Scientist: The target is an Immunity 53 family protein from Verrucomicrobiales, possibly just one domain of it, and the binder is a helical minibinder of 93 residues.

Target sequence: MNAPNPPASDSTVDFSDLIAWYQSHCDDSWEHQYGVRLETLDNPGWLLTVDLIHTELEGHPMAPLQEGINPAGKPLAPRWLHCYVSENQFRGACDPTQVARLFREFDRFRRAALAL

Starting binder: SEAARAELARRSMEMLAELTKMMSKLRQLLEEAKKSGDTSAARAQFEKVKGRYEEYQDVFNQLNEEQQEYVYNLIEKKLKELEKELEEVEAAN

A model of the two together, with the target as the first chain:
């Protein structure tokens, strides 16, 4: 039985599980075409992209998580978040203050694969 | 029981992680075979993946239909596609 993890603060970013997951897929081939990208957005904000192709996460659905954005995906508030899966990628975008949330949402997605 | 379901989920994820990693190695060996013309390592790896998948049939059979479809698309469908690629390289050799 796993104890609930405490929520990460906005000032603390823990991506150790993503690091381990990424390392588990490095085979001198996959990482030359696919991987993990973290970049800034002009909005402003952050974008986390994780390639899922040829991993155990490929094809696993995710209900889109939309906060503080309109139906067209445009930010409506200073705090906003949009996480979803498309084209064999997890994509998480957020305002400048919520980057830690992107890693938590990927970890939640990863743990939900084959959740019974 | 919840404990039994949690254990099944854990074993299922271990199955998928292991098999997808083994198929990733197969893809690597197929690329090497396309360059060299020597398919023996790729064929051996294919047989390892197929055999390991068969060893997991007890786990697979405990999954519900949605989960079985997910495993089929991730493992069996792709393994069939990789076998077709392997056969094409073997025929060209």
């Amino acid at each position: 039985m796993n104890a609930p993890n405490p929520p990460a603060s906005d000032s603390t970013v823990d991506f150790s599980d993503l690091i381990a997951w990424y390392q588990s897929h490095c085979d001198d081939s996959w990482e030359h075409q696919y991987g993990v990208r973290l970049e800034t957005l002009d909005n402003p904000g952050w974008l986390l992209t994780v390639d899922l192709i040829h991993t155990e996460l490929e094809g696993h659905p995710m209900a889109p998580l939309q906060e503080g954005i309109n139906p067209a995906g445009k930010p409506l508030a200073p705090r906003w978040l949009h996480c979803y899966v498309s084209e064999n990628q997890f994509r998480g975008a957020c305002d400048p203050t919520q980057v830690a949330r992107l890693f938590r949402e990927f970890d939640r997605f990863r743990r939900a694969a084959l959740a019974l | 029981s919840e404990a039994a379901r949690a254990e099944l989920a854990r074993r299922s994820m271990e199955m998928l992680a292991e098999l997808t990693k083994m198929m990733s190695k197969l893809r690597q060996l197929l690329e090497e075979a396309k360059k060299s013309g020597d398919t023996s390592a790729a064929r051996a790896q294919f047989e390892k993946v197929k055999g390991r998948y068969e060893e997991y049939q007890d786990v697979f059979n405990q999954l519900n239909e949605e989960q079985q479809e997910y495993v089929y698309n991730l493992i069996e469908k792709k393994l069939k596609e990789l076998e077709k690629e392997l056969e094409e390289v073997e025929a060209a050799n």

What is the site like?

Colleague: It is a patch of loops and neighbouring helices, with charged, polar and hydrophobic side chains. The starting binder has no reliable placement on the target. All the structures and changes in binding here come from computation, not experiment.

Scientist: Does Lys21Gln + Tyr70Phe give stronger predicted binding than the starting design?

Colleague: No, predicted binding weakens. The binder loses a positive charge in helix 1 and a hydroxyl in helix 3. Neither version docks convincingly, and the two effects cannot be separated.

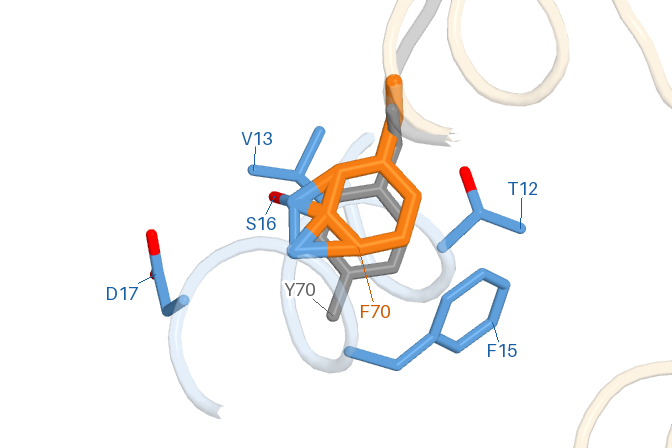
Tyr70Phe, with the old binder laid onto the new pose, shows the old side chain in gray, the new in orange, and target Thr12, Val13, Phe15, Ser16 and Asp17 in blue. The close-ups each come from a single predicted structure, whose polar contacts are dashed; the text follows the consensus of the predictions, so the two can differ.

Scientist: Tell me plainly whether Glu66Gln helps or harms predicted binding.

Colleague: Neither, really. It swaps an acid in helix 3 for a neutral amide of similar size, and the binder's position stays uncertain.

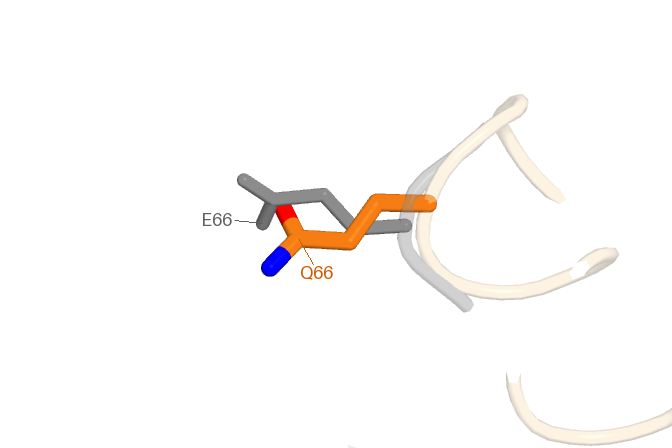
Glu66Gln is shown with no target residue close enough to draw.

Scientist: Does Ser40Thr reduce binding?

Colleague: No, predicted binding holds. This helix 2 residue keeps its hydroxyl and gains a methyl group, with no dependable contacts either way.

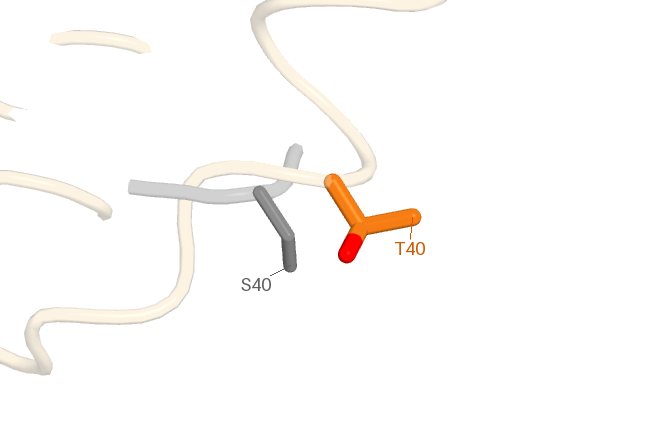
Ser40Thr appears without any target residue in drawing range.

Scientist: How does Leu16Asp alter the interaction?

Colleague: The modelled interaction is diminished. There is no trustworthy interface to explain it, but aspartate favors helices much less than leucine does and may unsettle helix 1.

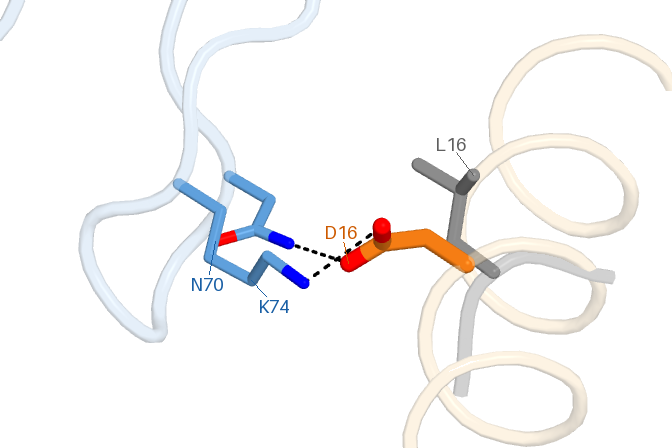
Leu16Asp is shown by target Asn70 and Lys74, with the old binder laid onto the new pose.

Scientist: Does Gln28Lys bring stronger binding?

Colleague: No, predicted binding about matches the starting design. Adding this positive charge to helix 1 leaves the docking unresolved.

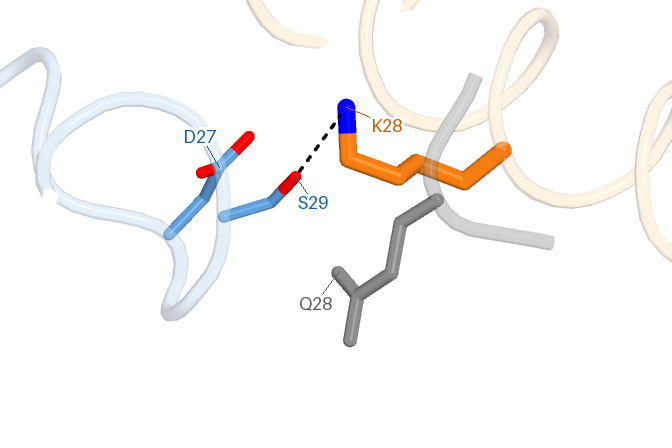
Gln28Lys is shown with target Asp27 and Ser29.

Scientist: Does Arg27Met help or harm?

Colleague: It harms predicted binding. The helix 1 side chain stays long but loses its charged, hydrogen-bonding tip. Both placements are too uncertain to say what that tip does.

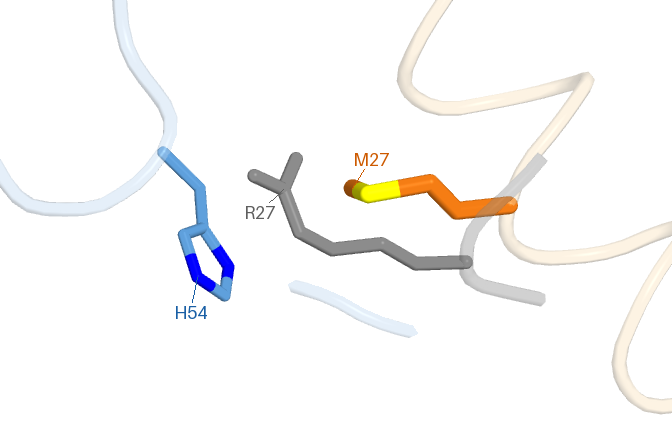
Arg27Met is shown beside target His54.

Scientist: Does Met13Phe reduce binding?

Colleague: Yes, it is predicted to. A rigid ring may fit this spot on helix 1 less easily than flexible methionine, though no reliable contacts support that guess.

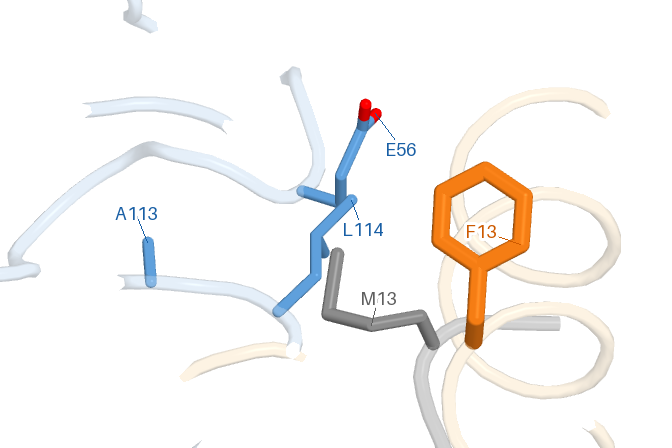
Met13Phe is shown with target Glu56, Ala113 and Leu114.

Scientist: State how Leu8Trp + Leu74Lys alters the interaction.

Colleague: The computed interaction is diminished. Helix 1 gains a bulky ring and helix 3 trades a hydrophobic side chain for a charged one. The docking remains unclear, and either replacement could be responsible.

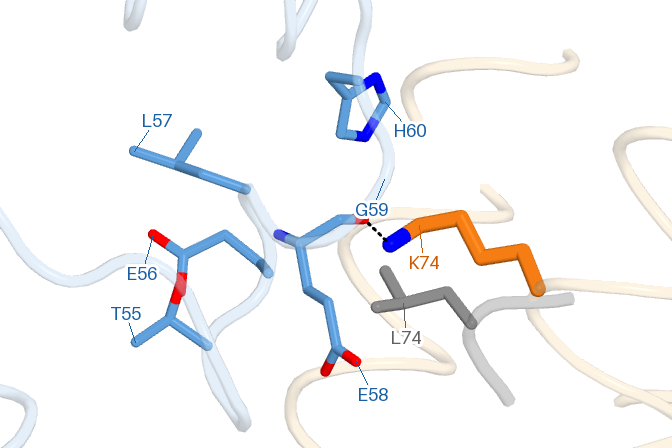
Leu74Lys is shown alongside target Thr55 through His60.

Scientist: Does Arg27Asn strengthen binding?

Colleague: No, predicted binding weakens, again without a settled position. Neither a short polar residue nor a long nonpolar one stands in for arginine, so its reach and charged tip may both matter.

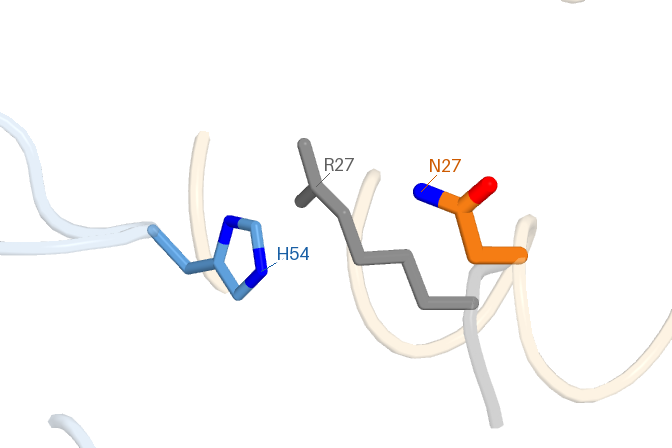
Arg27Asn is shown beside target His54.

Scientist: Plainly, does Leu8Val help or harm?

Colleague: It harms, by prediction. Valine is smaller and branches next to the backbone, which may suit helix 1 poorly; the uncertain docking offers no explanation. The starting sequence is still the best design so far.

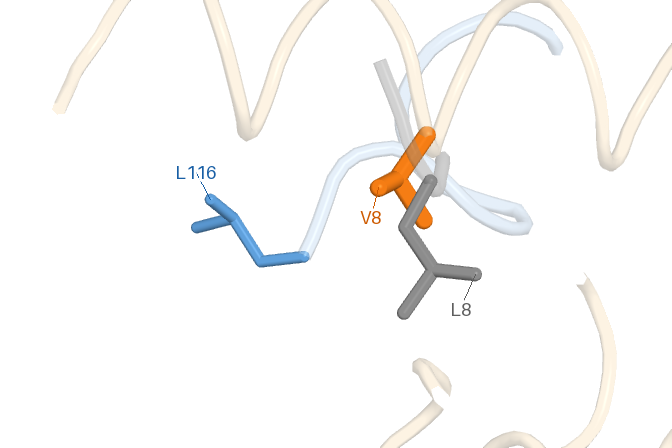
Leu8Val is shown with target Leu116.

Scientist: Does Arg11Glu reduce binding?

Colleague: No, it increases predicted binding, and we carry it forward. The binder now has a credible placement, yet Glu11 in helix 1 makes no consistent contact with the target. The benefit may be indirect, perhaps through charge balance within the binder.

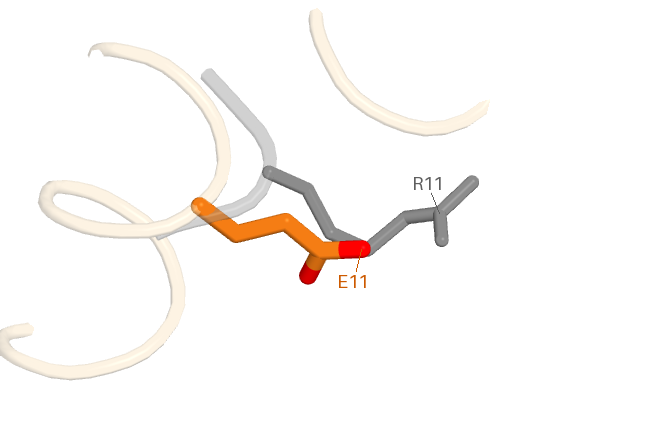
Arg11Glu is shown with no target residue near enough to include.

Scientist: Building on that, how does Leu74Phe alter the interaction?

Colleague: The predicted interaction is greatly diminished. Leu74 in helix 3 rests against target Glu56, whereas with phenylalanine the binder no longer docks reliably. Glutamate has a nonpolar stem that leucine can cover, and a larger, flat ring may not fit there. Leucine stays.

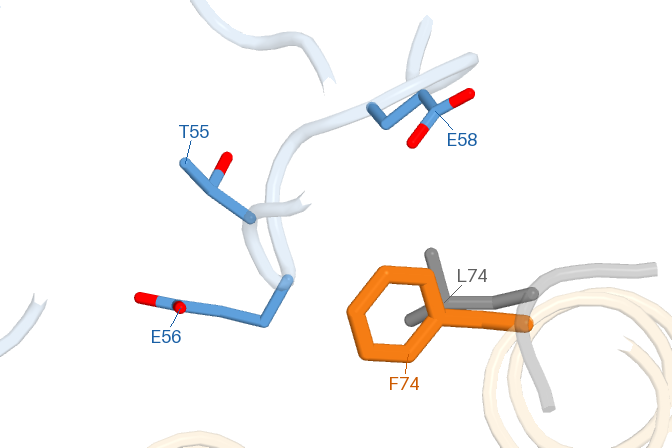
Leu74Phe is shown with target Thr55, Glu56 and Glu58.

Scientist: Does Ser24Asn give stronger binding than the best design so far?

Colleague: Yes, stronger binding is predicted, and it is kept. The serine in helix 1 hydrogen-bonds to target Asp27, while asparagine bonds to the backbone of target His54. Its longer amide probably reaches a better anchor, enough to outweigh binder Thr20 losing its packing against target Glu56.

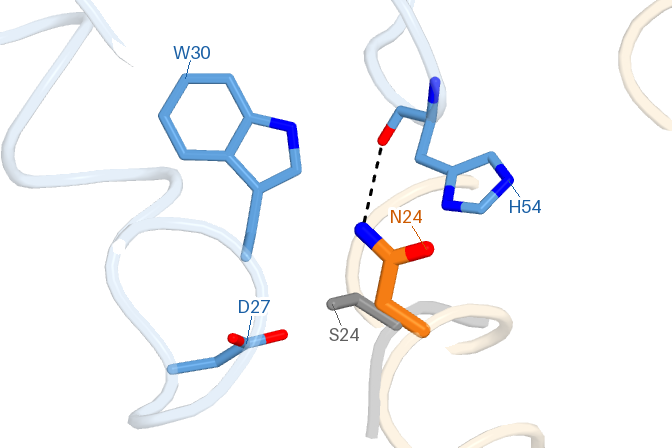
Ser24Asn is shown with target Asp27, Trp30 and His54.

Scientist: At the same position, does Asn24Thr help or harm?

Colleague: It harms predicted binding badly. The bond to the target's His54 backbone goes, along with any dependable placement. Threonine lacks asparagine's reach, but so does serine, which docks, so the extra branch probably also crowds the site or strains the helix. We keep Asn24.

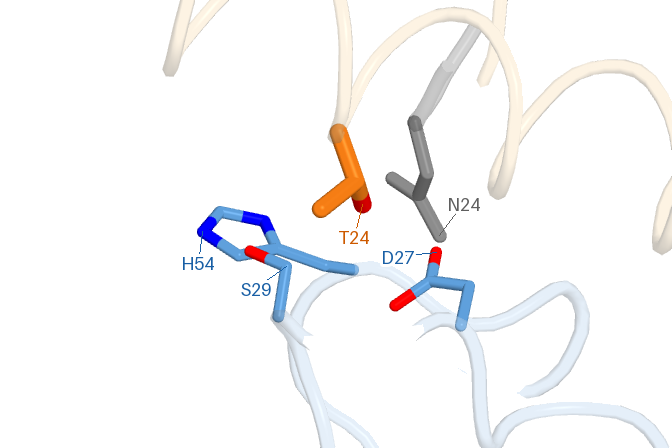
Asn24Thr is shown with target Asp27, Ser29 and His54.

Scientist: Does Gln67Ala reduce binding?

Colleague: No, predicted binding holds. Gln67 in helix 3 hydrogen-bonds to the backbone of target Leu114, while alanine only grazes target Leu116. Binder Met13 and Leu63 now pack against Leu116, however, which may make up for the lost bond. With no clear gain, Gln67 stays.

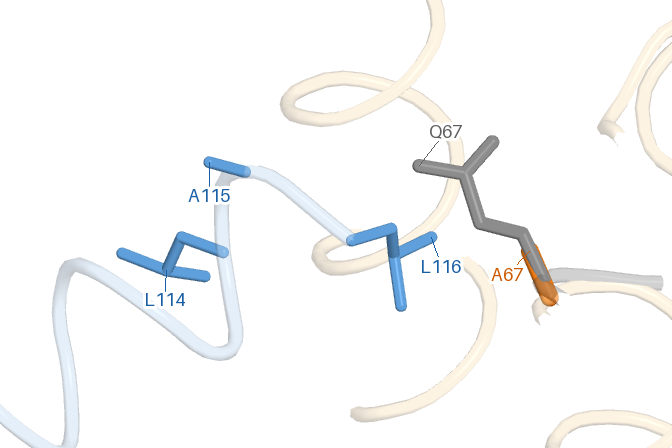
Gln67Ala is shown with target Leu114, Ala115 and Leu116.

Scientist: How does Glu66Gln alter the interaction, now that the binder carries Glu11 and Asn24?

Colleague: The predicted interaction is enhanced, and the replacement is kept. Glutamate hardly reaches target Leu116, but glutamine packs against it, and binder Gln67 gains packing on target Leu114. Leu116 ends the target sequence shown, so a neutral amide plausibly suits both its hydrophobic side chain and any terminal negative charge. The same replacement does little in the starting design, perhaps because it needs a settled interface to act on.

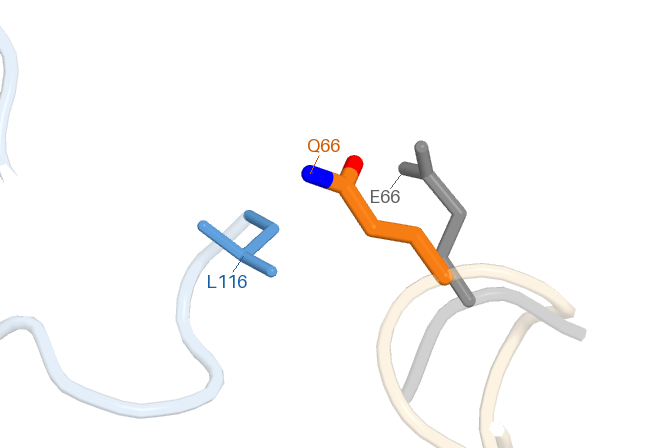
Glu66Gln is shown beside target Leu116.

Scientist: Does Ala17Arg + Val59Thr bring stronger binding than the best design so far?

Colleague: Yes, stronger binding is predicted, and both are carried forward. Ala17 in helix 1 packs on target Glu56; arginine keeps that contact and adds a hydrogen bond to target Ser24, though it comes near the like charge of target Arg110. Position 59 in helix 2 has no lasting target contact as either residue. Elsewhere, binder Asn64 gains a bond to the backbone of target Leu116, and binder Lys21 stops packing on target Ser24. Arginine offers the more visible explanation, but neither replacement is tested alone.

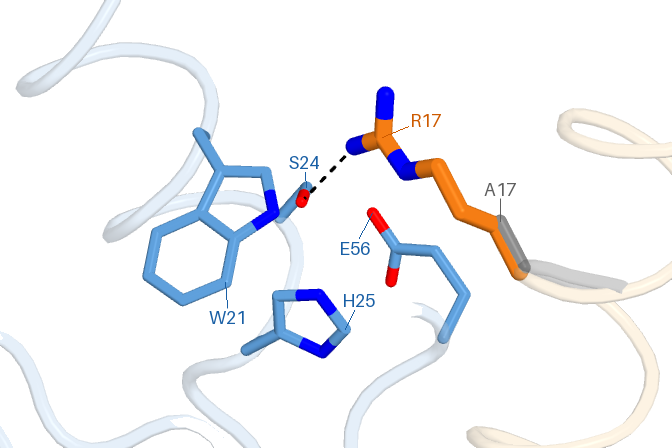
Ala17Arg is shown with target Trp21, Ser24, His25 and Glu56.

Scientist: Tell me plainly whether Arg27Leu helps or harms.

Colleague: It harms predicted binding severely, so arginine stays. Binder Arg27 lies against target His54, which leucine only brushes. Arginine's long chain and flat, charged tip can cover a histidine ring, which may explain why methionine, asparagine and leucine all fall short.

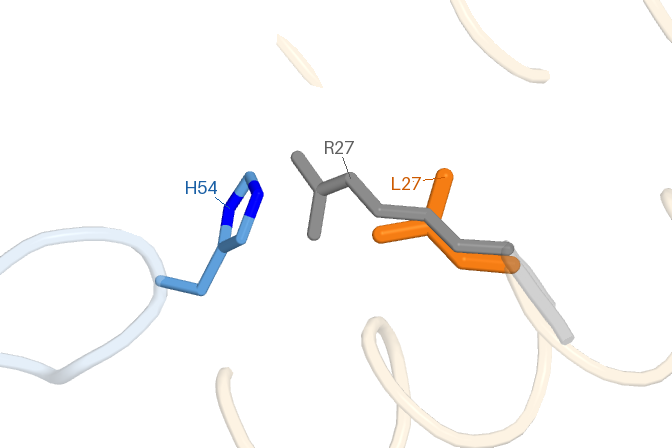
Arg27Leu is shown beside target His54.

Scientist: Which design is best overall?

Colleague: The one carrying Arg11Glu + Ala17Arg + Ser24Asn + Val59Thr + Glu66Gln. It is predicted to bind far better than the start, with a confidently modelled interface.

Final binder: SEAARAELARESMEMLRELTKMMNKLRQLLEEAKKSGDTSAARAQFEKVKGRYEEYQDTFNQLNEQQQEYVYNLIEKKLKELEKELEEVEAAN

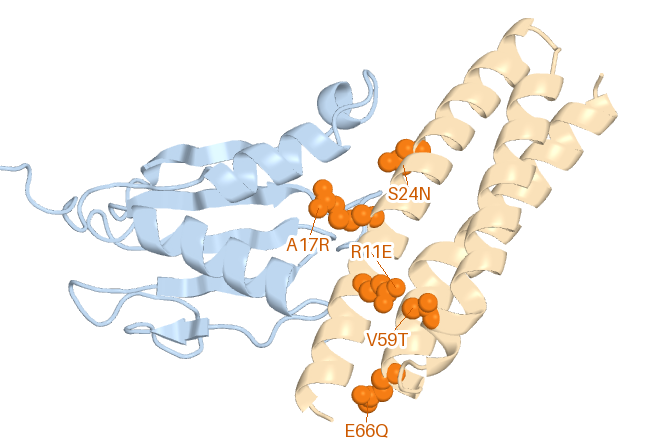
The whole final complex shows the target in pale blue and the binder in pale orange, with side chains that differ from the start as orange spheres.

Scientist: What does this target want from a binder?

Colleague: The predictions favor helices 1 and 3 lying across its loops. On helix 1, the best-supported choices are asparagine at 24, bonding to the backbone of target His54, and arginine at 27, packing against that histidine. Binder Gln28 bonds to target Asp27 and touches Ser29, Thr20 rests on target Thr55, and Arg17 reaches target Ser24 and Glu56. Small Ala9 meets target Leu114, while flexible Met13 spans target Glu56, Ala113 and Leu114.

On helix 3, they favor leucine at 74 against target Glu56. Binder Tyr70 bonds to the backbone of target Glu56 and Glu58, presumably through its hydroxyl, and packs on Gly59, His60 and Leu114. Binder Lys78 forms a salt bridge with target Glu58. Neutral amides at binder positions 64, 66 and 67 suit the end of the target around Leu114 and Leu116, although alanine is tolerated at 67. Away from the contacts, glutamate is favored over arginine at binder position 11.

Scientist: And what should a binder avoid?

Colleague: The predictions weigh most heavily against threonine at 24, leucine at 27 and phenylalanine at 74. They also disfavor methionine or asparagine at 27, phenylalanine at 13, aspartate at 16 and valine at 8, though that evidence comes from designs with uncertain docking.